The surface this binder covers is a patch of helices and adjoining loops on an HTH merR-type domain-containing protein from Actinomycetes. Part of the patch is polar, with threonines and an aspartate, and part is lined with aromatic and aliphatic side chains. The binder is a helical minibinder of 66 residues. Every structure and outcome here is a computed prediction, and none has been tested by experiment.

Target sequence: MHSKTYGLFMPASDLTIADVSARTGLTRDTLRWYESEGLIPAVPRNSAGVRRYDEATVRMVDLLVRLRRTGMPVAVMRDFVTLVAQGARTHGRRMRLLEDHRDEIASRIRELADDLDAVDAKIGHYRQLIDAGLDCAEQTITDPGALAEQRRTN

Starting binder: MSIFSREELEERAKSFRQFLDFFGIRRIKSLEQFKEAFERFVKPFKLSPEEAEELFEFLFKIYFPR

This is the structural model for those sequences.
Amino acid sequence: MHSKTYGLFMPASDLTIADVSARTGLTRDTLRWYESEGLIPAVPRNSAGVRRYDEATVRMVDLLVRLRRTGMPVAVMRDFVTLVAQGARTHGRRMRLLEDHRDEIASRIRELADDLDAVDAKIGHYRQLIDAGLDCAEQTITDPGALAEQRRTN
Amino acid sequence: MSIFSREELEERAKSFRQFLDFFGIRRIKSLEQFKEAFERFVKPFKLSPEEAEELFEFLFKIYFPR
């Protein structure tokens, strides 16, 4: 009996579409769209005809939102859902699919970090020029008006 | 006479934005693209023609403001 990766209590099954919408940030229309596209199983209804989501379905929806937000192609998402439907025999293939996506995310993080470093370097260069009163050729600016104007940031 | 309340239209607009995001459409660039996206978006809802027209006009004003 474990509860690890969540960060908050998950209620028992039988959530309504409105409950799932509030939890996932997806509108009710979007949840119906997911069902119609086969990205979640057909959602059972209670005796009053109201959709009832179990915890496993809610976790699947939450995962799919995260996978799509991080750029997983829709075709790959469908492959993943198909593997899930085949039961425990596909755990290894599901894991590999998610590992590949994790690596893609990690690559994007490294690229963004490199880009940020380049931007920071340029900011630093401009700060040095301003602090020293230098032009773009790193020569002393002798015009007092140009020196004053160089310090404006707006 | 409006079929949807303003709140219902706004909820549907959020849904349409989520639909566009899912397909990686960050910006609608043409009326043709808008029409195609809209028709795909509403297909599972089985809206009446009157409902579809009202929603289309509401979303159109959002994506093609004057």

At the start, the binder's first helix lies across the patch, and F45 reaches in from its second helix. Each trial mutates the parent, meaning the best design so far, and is compared with it. Mutations always refer to the binder.

## Trial 1: R12L/F22L

If the binder carries R12L/F22L, does it hold the target more firmly?

Prediction: No, less firmly. Both positions lie in the first helix. In the parent, R12 forms a salt bridge with the target's D29, while F22 nestles among the target's W33, Y34, L39, R68, V74 and M77 and hydrogen-bonds to R68 through its backbone. The variant has no reliable placement on the target. Leucine cannot pair with an aspartate, and it offers less surface than a phenyl ring, so either mutation could be responsible. The starting design remains the parent.

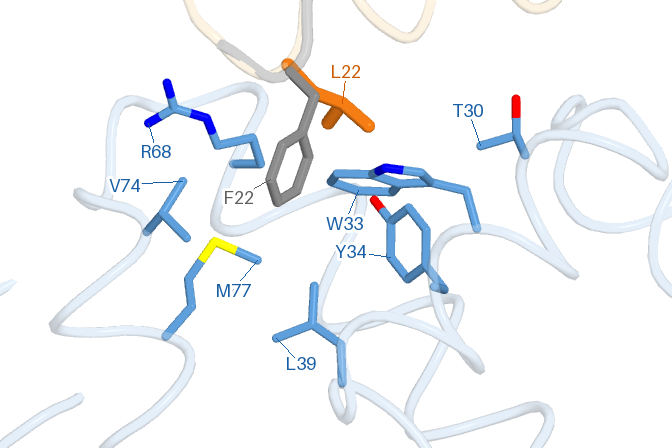
F22L laid onto the parent's pose, with the old side chain in gray, the new one in orange, and target residues including W33, Y34 and V74 in blue. The close-ups each come from a single predicted structure, whose polar contacts are dashed; the text follows the consensus of the predictions, so the two can differ.

## Trial 2: F60A

Can you tell me whether F60A improves affinity for the target?

Prediction: No, affinity is steady. Position 60 sits in the third helix, and neither phenylalanine nor alanine makes lasting contact with the target. That probably explains why removing a whole ring matters so little here, though it says nothing about the binder's own stability. The parent is unchanged.

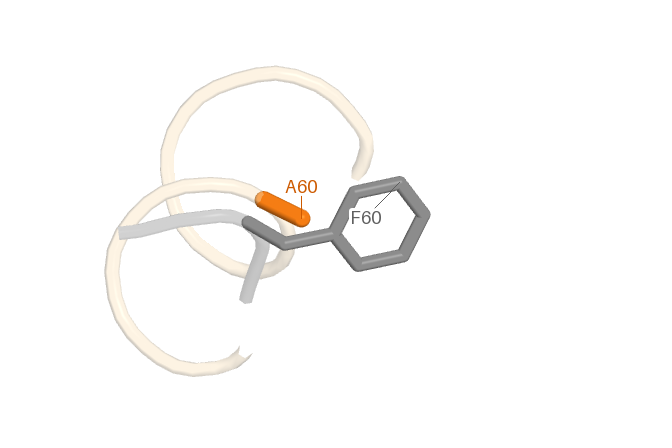
F60A, with no target residue near enough to be drawn.

## Trial 3: E11H/S15Q

Does E11H/S15Q cost us anything in binding?

Prediction: Yes, binding is lost to some degree. In the parent's first helix, E11 rests against the target's T27, and S15 fits closely against T27 and D29, hydrogen-bonding to both. The variant cannot be positioned with confidence. Glutamine may be too long for the space that serine occupies, but the histidine could also contribute. Neither mutation is kept.

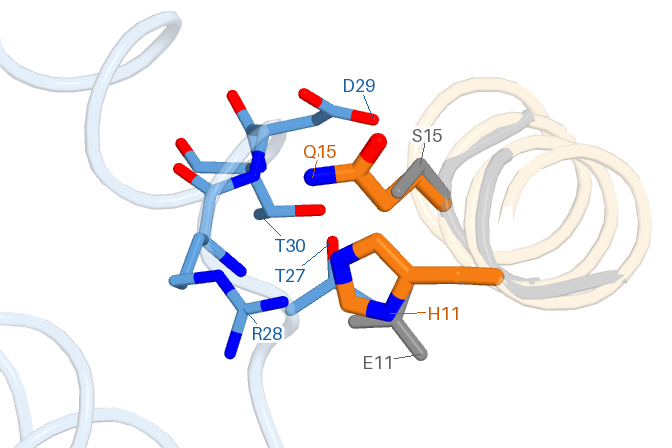
E11H/S15Q laid onto the parent's pose, beside the target's T27, R28, D29 and T30.

## Trial 4: F22R

How does binding shift if the binder takes on F22R?

Prediction: It likely weakens. The ring that sat among the target's W33, Y34, L39, V74 and M77 becomes a charged side chain, and no dependable pose emerges. This mutation stands alone, so the loss belongs to position 22. A largely hydrophobic pocket, with the target's own R68 beside it, is presumably a poor home for a positive charge. F22 stays.

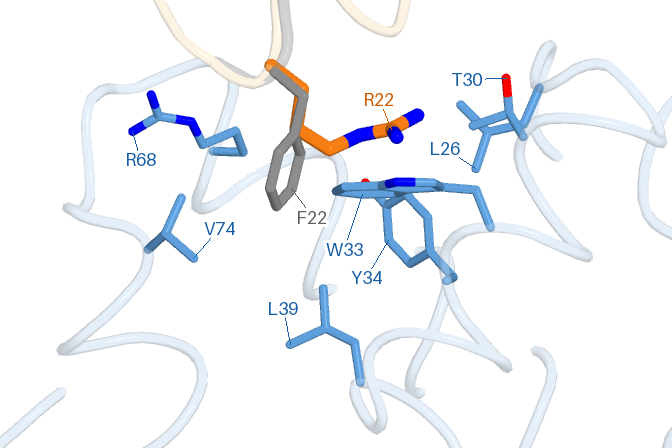
F22R laid onto the parent's pose, among target residues including W33, Y34, L39 and R68.

## Trial 5: Q18R

With Q18R in place, is the target gripped more firmly?

Prediction: No, about as firmly as before. Q18, in the first helix, hydrogen-bonds to the target's T30 and to the backbone of G25 and T27, and it leans on L26. Arginine only grazes T27, D29 and W33, and the binder moves.

In the new pose, the binder's E11 and K14 leave T27, and R12 loses its salt bridge to D29. In exchange, its F23 reaches the target's E37 and V74, and its R40 forms a salt bridge with E37. The gains seem to offset the losses, and the parent is retained.

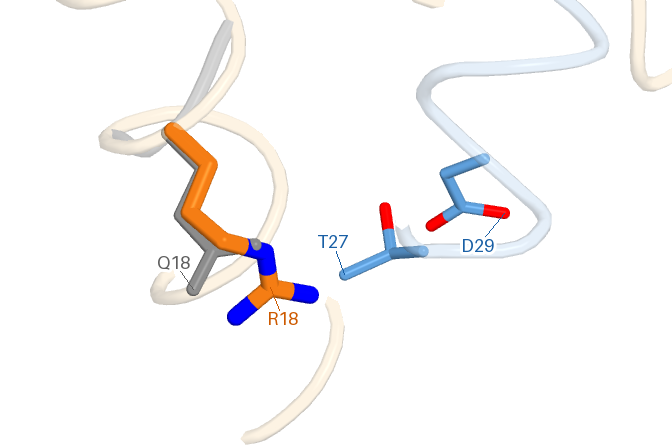
Q18R near the target's T27 and D29, with the parent laid onto the new pose.

## Trial 6: S15N/F23M

Would you say that S15N/F23M raises affinity?

Prediction: No, affinity drops. The mutations replace the serine that bonds to the target's T27 and D29, and a first-helix ring that lies against its W33. Where the variant sits is uncertain. Asparagine may crowd the serine's site, and flexible methionine may match tryptophan less well than a flat ring does, but this pair cannot separate the two effects. We set it aside.

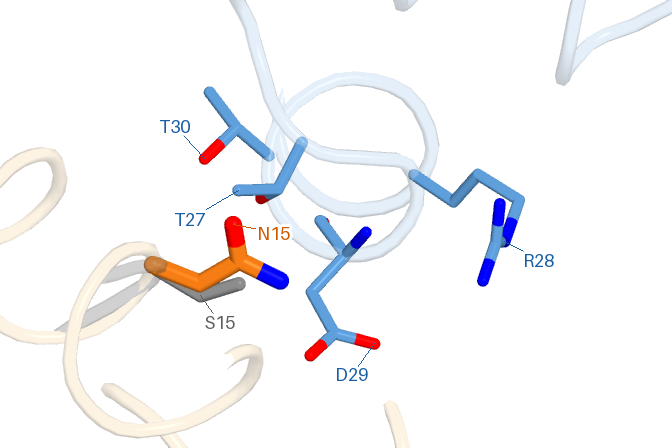
S15N laid onto the parent's pose, next to the target's T27, R28, D29 and T30.

## Trial 7: R12K/F23Y

Is there a price in binding for R12K/F23Y?

Prediction: No, it gains binding. K12 preserves the salt bridge to the target's D29, though it no longer packs against that residue as arginine did. Y23 lies against W33, as phenylalanine did. Each mutation keeps the essential chemistry, a positive charge in one case and an aromatic ring in the other. The contacts do not show why the pair does better, or which mutation matters more. This variant becomes the parent.

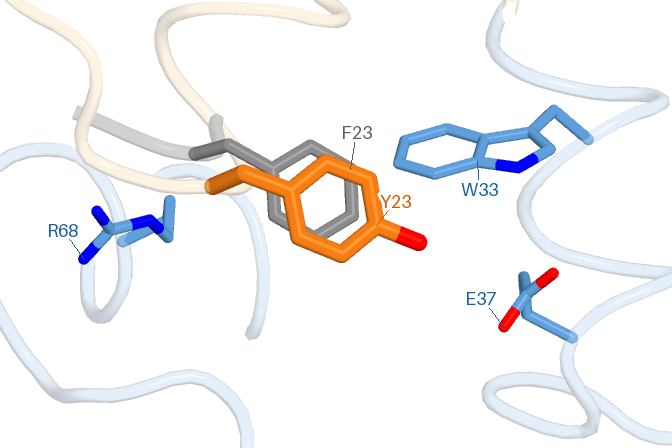
F23Y with the target's W33, E37 and R68.

## Trial 8: F22I

What happens to binding under F22I?

Prediction: It probably does not shift. Isoleucine keeps the ring's contacts with the target's W33, Y34, R68 and V74, while giving up L39 and the backbone hydrogen bond to R68. The pocket apparently accepts a sizeable hydrophobic side chain even without aromatic character. With no advantage to the swap, the parent keeps F22.

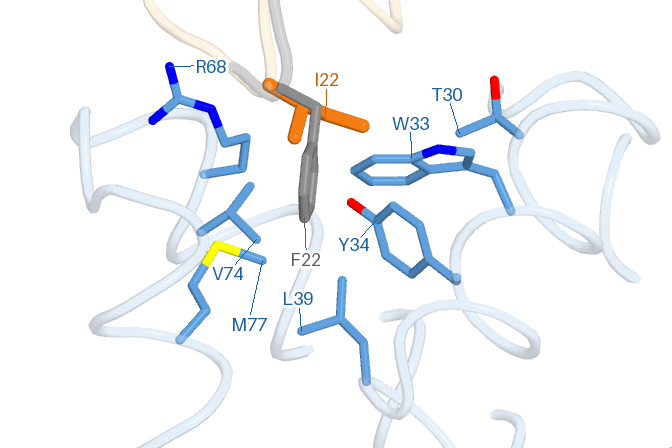
F22I among target residues including W33, Y34, L39, R68 and V74.

## Trial 9: F19Y

Would a binder bearing F19Y cling to the target more firmly?

Prediction: Yes, more firmly. Position 19, a helical turn from Y23, rests on the target's W33 both before and after. The gain belongs to this one mutation, yet no new contact accounts for it. Perhaps the hydroxyl suits a partly exposed spot while the ring continues to cover the tryptophan. F19Y is carried forward.

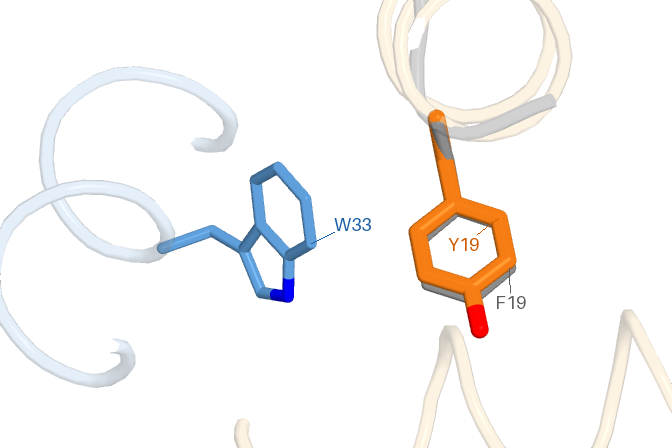
F19Y beside the target's W33.

## Trial 10: I3V/P44N

Tell me, does I3V/P44N improve this binder's affinity?

Prediction: Yes, affinity improves greatly. Position 3, in a loop, has no steady contact with the target in either form. P44, in the second helix, had none either, but N44 packs against the target's W33 and hydrogen-bonds to it. The binder's neighboring F45 now reaches T30 and W33, while its S15 lets go of D29.

Asparagine brings a polar amide and restores the backbone NH that proline lacks, which may help the second helix settle onto the target. That makes P44N the likelier cause, although it is never tried alone. Both mutations enter the parent.

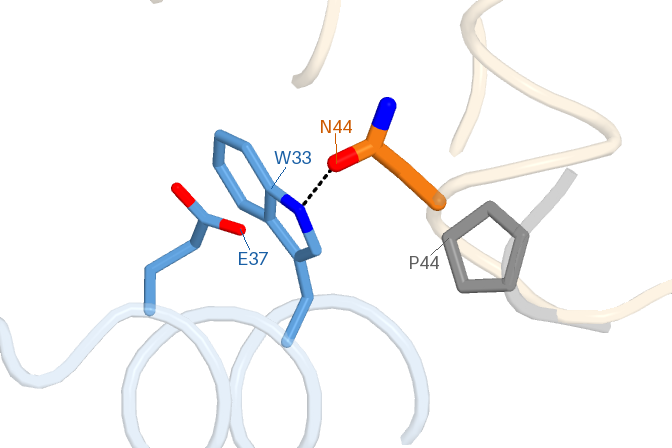
P44N near the target's W33 and E37, with the parent laid onto the new pose.

## Trial 11: K12P/N44Y

Do we give up any binding with K12P/N44Y?

Prediction: Yes, a great deal is lost. The parent's K12 pairs with the target's D29 and its N44 bonds to W33, whereas the variant finds no convincing pose. Proline removes the charge and tends to disrupt a helix, and tyrosine may be too bulky to take asparagine's place. Either could do the damage. The parent stands.

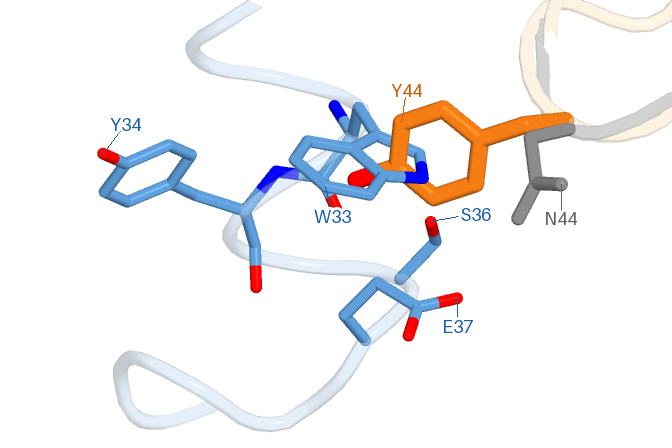
N44Y laid onto the parent's pose, with the target's W33, Y34, S36 and E37.

## Trial 12: Y23W/F45Y

Which way does binding move with Y23W/F45Y?

Prediction: It likely weakens sharply. In the parent, Y23 touches the target's W33, and F45 lies across D29, T30 and W33. Both replacements are aromatic, yet the variant's placement is unreliable. Each is also larger, so crowding is a plausible reason, as is burying a new hydroxyl at position 45. Neither mutation is adopted.

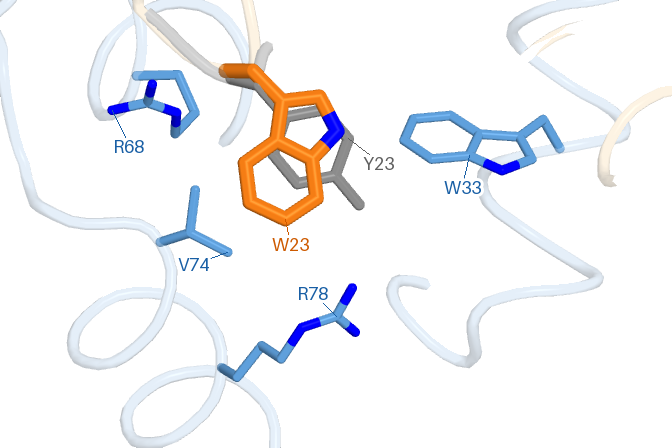
Y23W laid onto the parent's pose, near the target's W33, R68, V74 and R78.

## Trial 13: E11K/K14E

Given E11K/K14E, does the binder hold on more tightly?

Prediction: No, about as tightly as before. The mutations exchange charges between two first-helix residues that rest on the target's T27. E14 still does so, while K11 gives up that contact and lies near the similarly charged R28. Elsewhere, the binder's D21 gains a backbone hydrogen bond to R68. These effects may cancel, or this edge of the interface may simply be tolerant. We keep the parent.

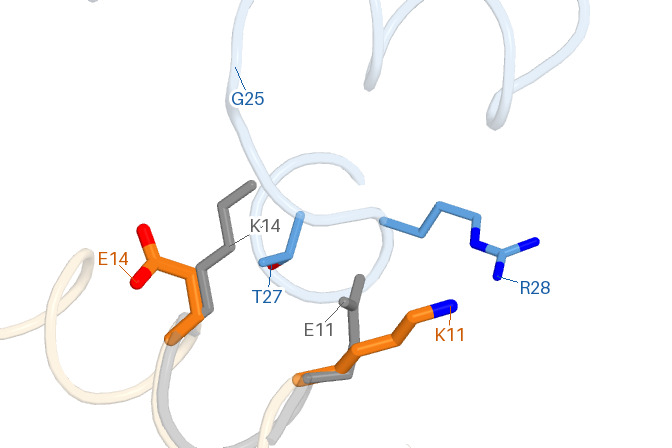
E11K/K14E beside the target's G25, T27 and R28.

## Trial 14: K12L/Y19E

Can you say whether K12L/Y19E makes for higher affinity?

Prediction: No, affinity drops steeply. Leucine cannot sustain K12's salt bridge to the target's D29, and glutamate puts a charge where Y19's ring covered W33. No trustworthy pose results. Both changes look chemically unfavorable, and we cannot divide the blame between them. The parent is left as it is.

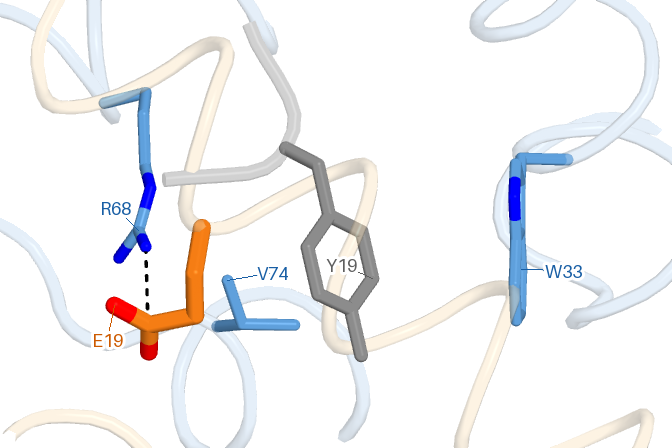
Y19E laid onto the parent's pose, with the target's W33, R68 and V74.

## Trial 15: F22A/Y23E

Does binding pay anything for F22A/Y23E?

Prediction: Yes, much binding is lost. Alanine at 22 touches only the target's W33, giving up Y34, L39, R68, V74 and M77. Glutamate at 23 makes no lasting contact where tyrosine lay on W33. The binder's S15 regains its hydrogen bond to D29, and its D21 gains a backbone bond to R68, but these apparently cannot replace so much hydrophobic packing. Both rings stay in the parent.

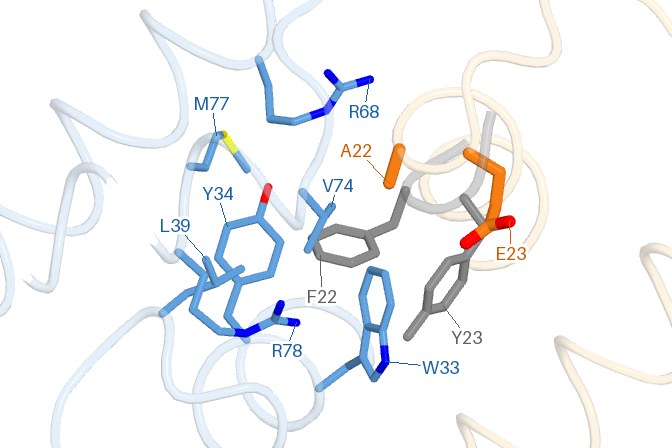
F22A/Y23E among target residues including W33, Y34, L39, R68, V74 and M77.

## Trial 16: A37N

How does binding respond to A37N?

Prediction: It likely weakens. Position 37 lies in the binder's second helix and makes no steady target contact as either residue, so the interface offers no explanation. Asparagine is less favorable in a helix than alanine and might unsettle the segment carrying N44 and F45. A37 is retained.

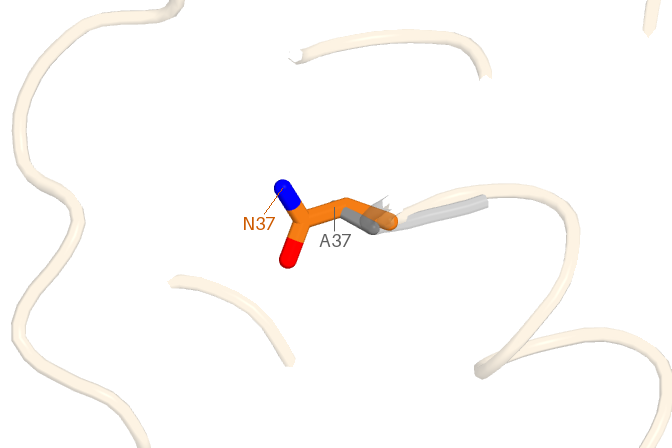
A37N, with no target residue close enough to appear.

## What the target wants

The best design overall comes from trial 10 and carries I3V/R12K/F19Y/F23Y/P44N. It is predicted to bind far better than the starting design, with a confidently modelled interface.

Final binder: MSVFSREELEEKAKSFRQYLDFYGIRRIKSLEQFKEAFERFVKNFKLSPEEAEELFEFLFKIYFPR

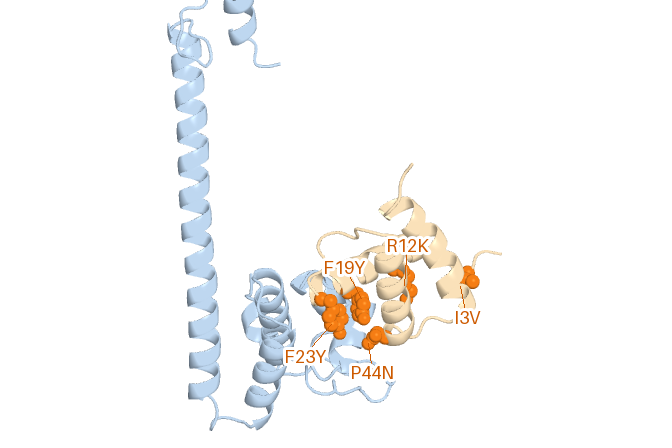
The whole final complex, with the target in pale blue, the binder in pale orange, and side chains that differ from the start as orange spheres.

The predictions favor a binder that surrounds the target's W33. Tyrosines at binder positions 19 and 23 and phenylalanine at 45 lie against it, and asparagine at 44 adds a hydrogen bond. Position 22 needs a substantial hydrophobic side chain for the pocket formed by the target's W33, Y34, L39, R68, V74 and M77, with phenylalanine and isoleucine predicted to serve about equally.

On the polar side, the predictions favor a positive charge at binder position 12 facing the target's D29, and a small serine at 15 bonding to T27. Glutamine at 18 ties into the target's G25 to T27 loop and T30, although arginine does as well in a shifted pose. Positions 11 and 14 tolerate exchanging their charges.

The clearest things to avoid are arginine at 22 and asparagine at 37, each predicted to weaken binding on its own. Paired mutations also caution, less decisively, against removing the charge at 12, enlarging 15, 44 or 45, shrinking 22 to alanine, going beyond tyrosine's size at 23, or replacing the rings at 19 and 23 with acidic side chains.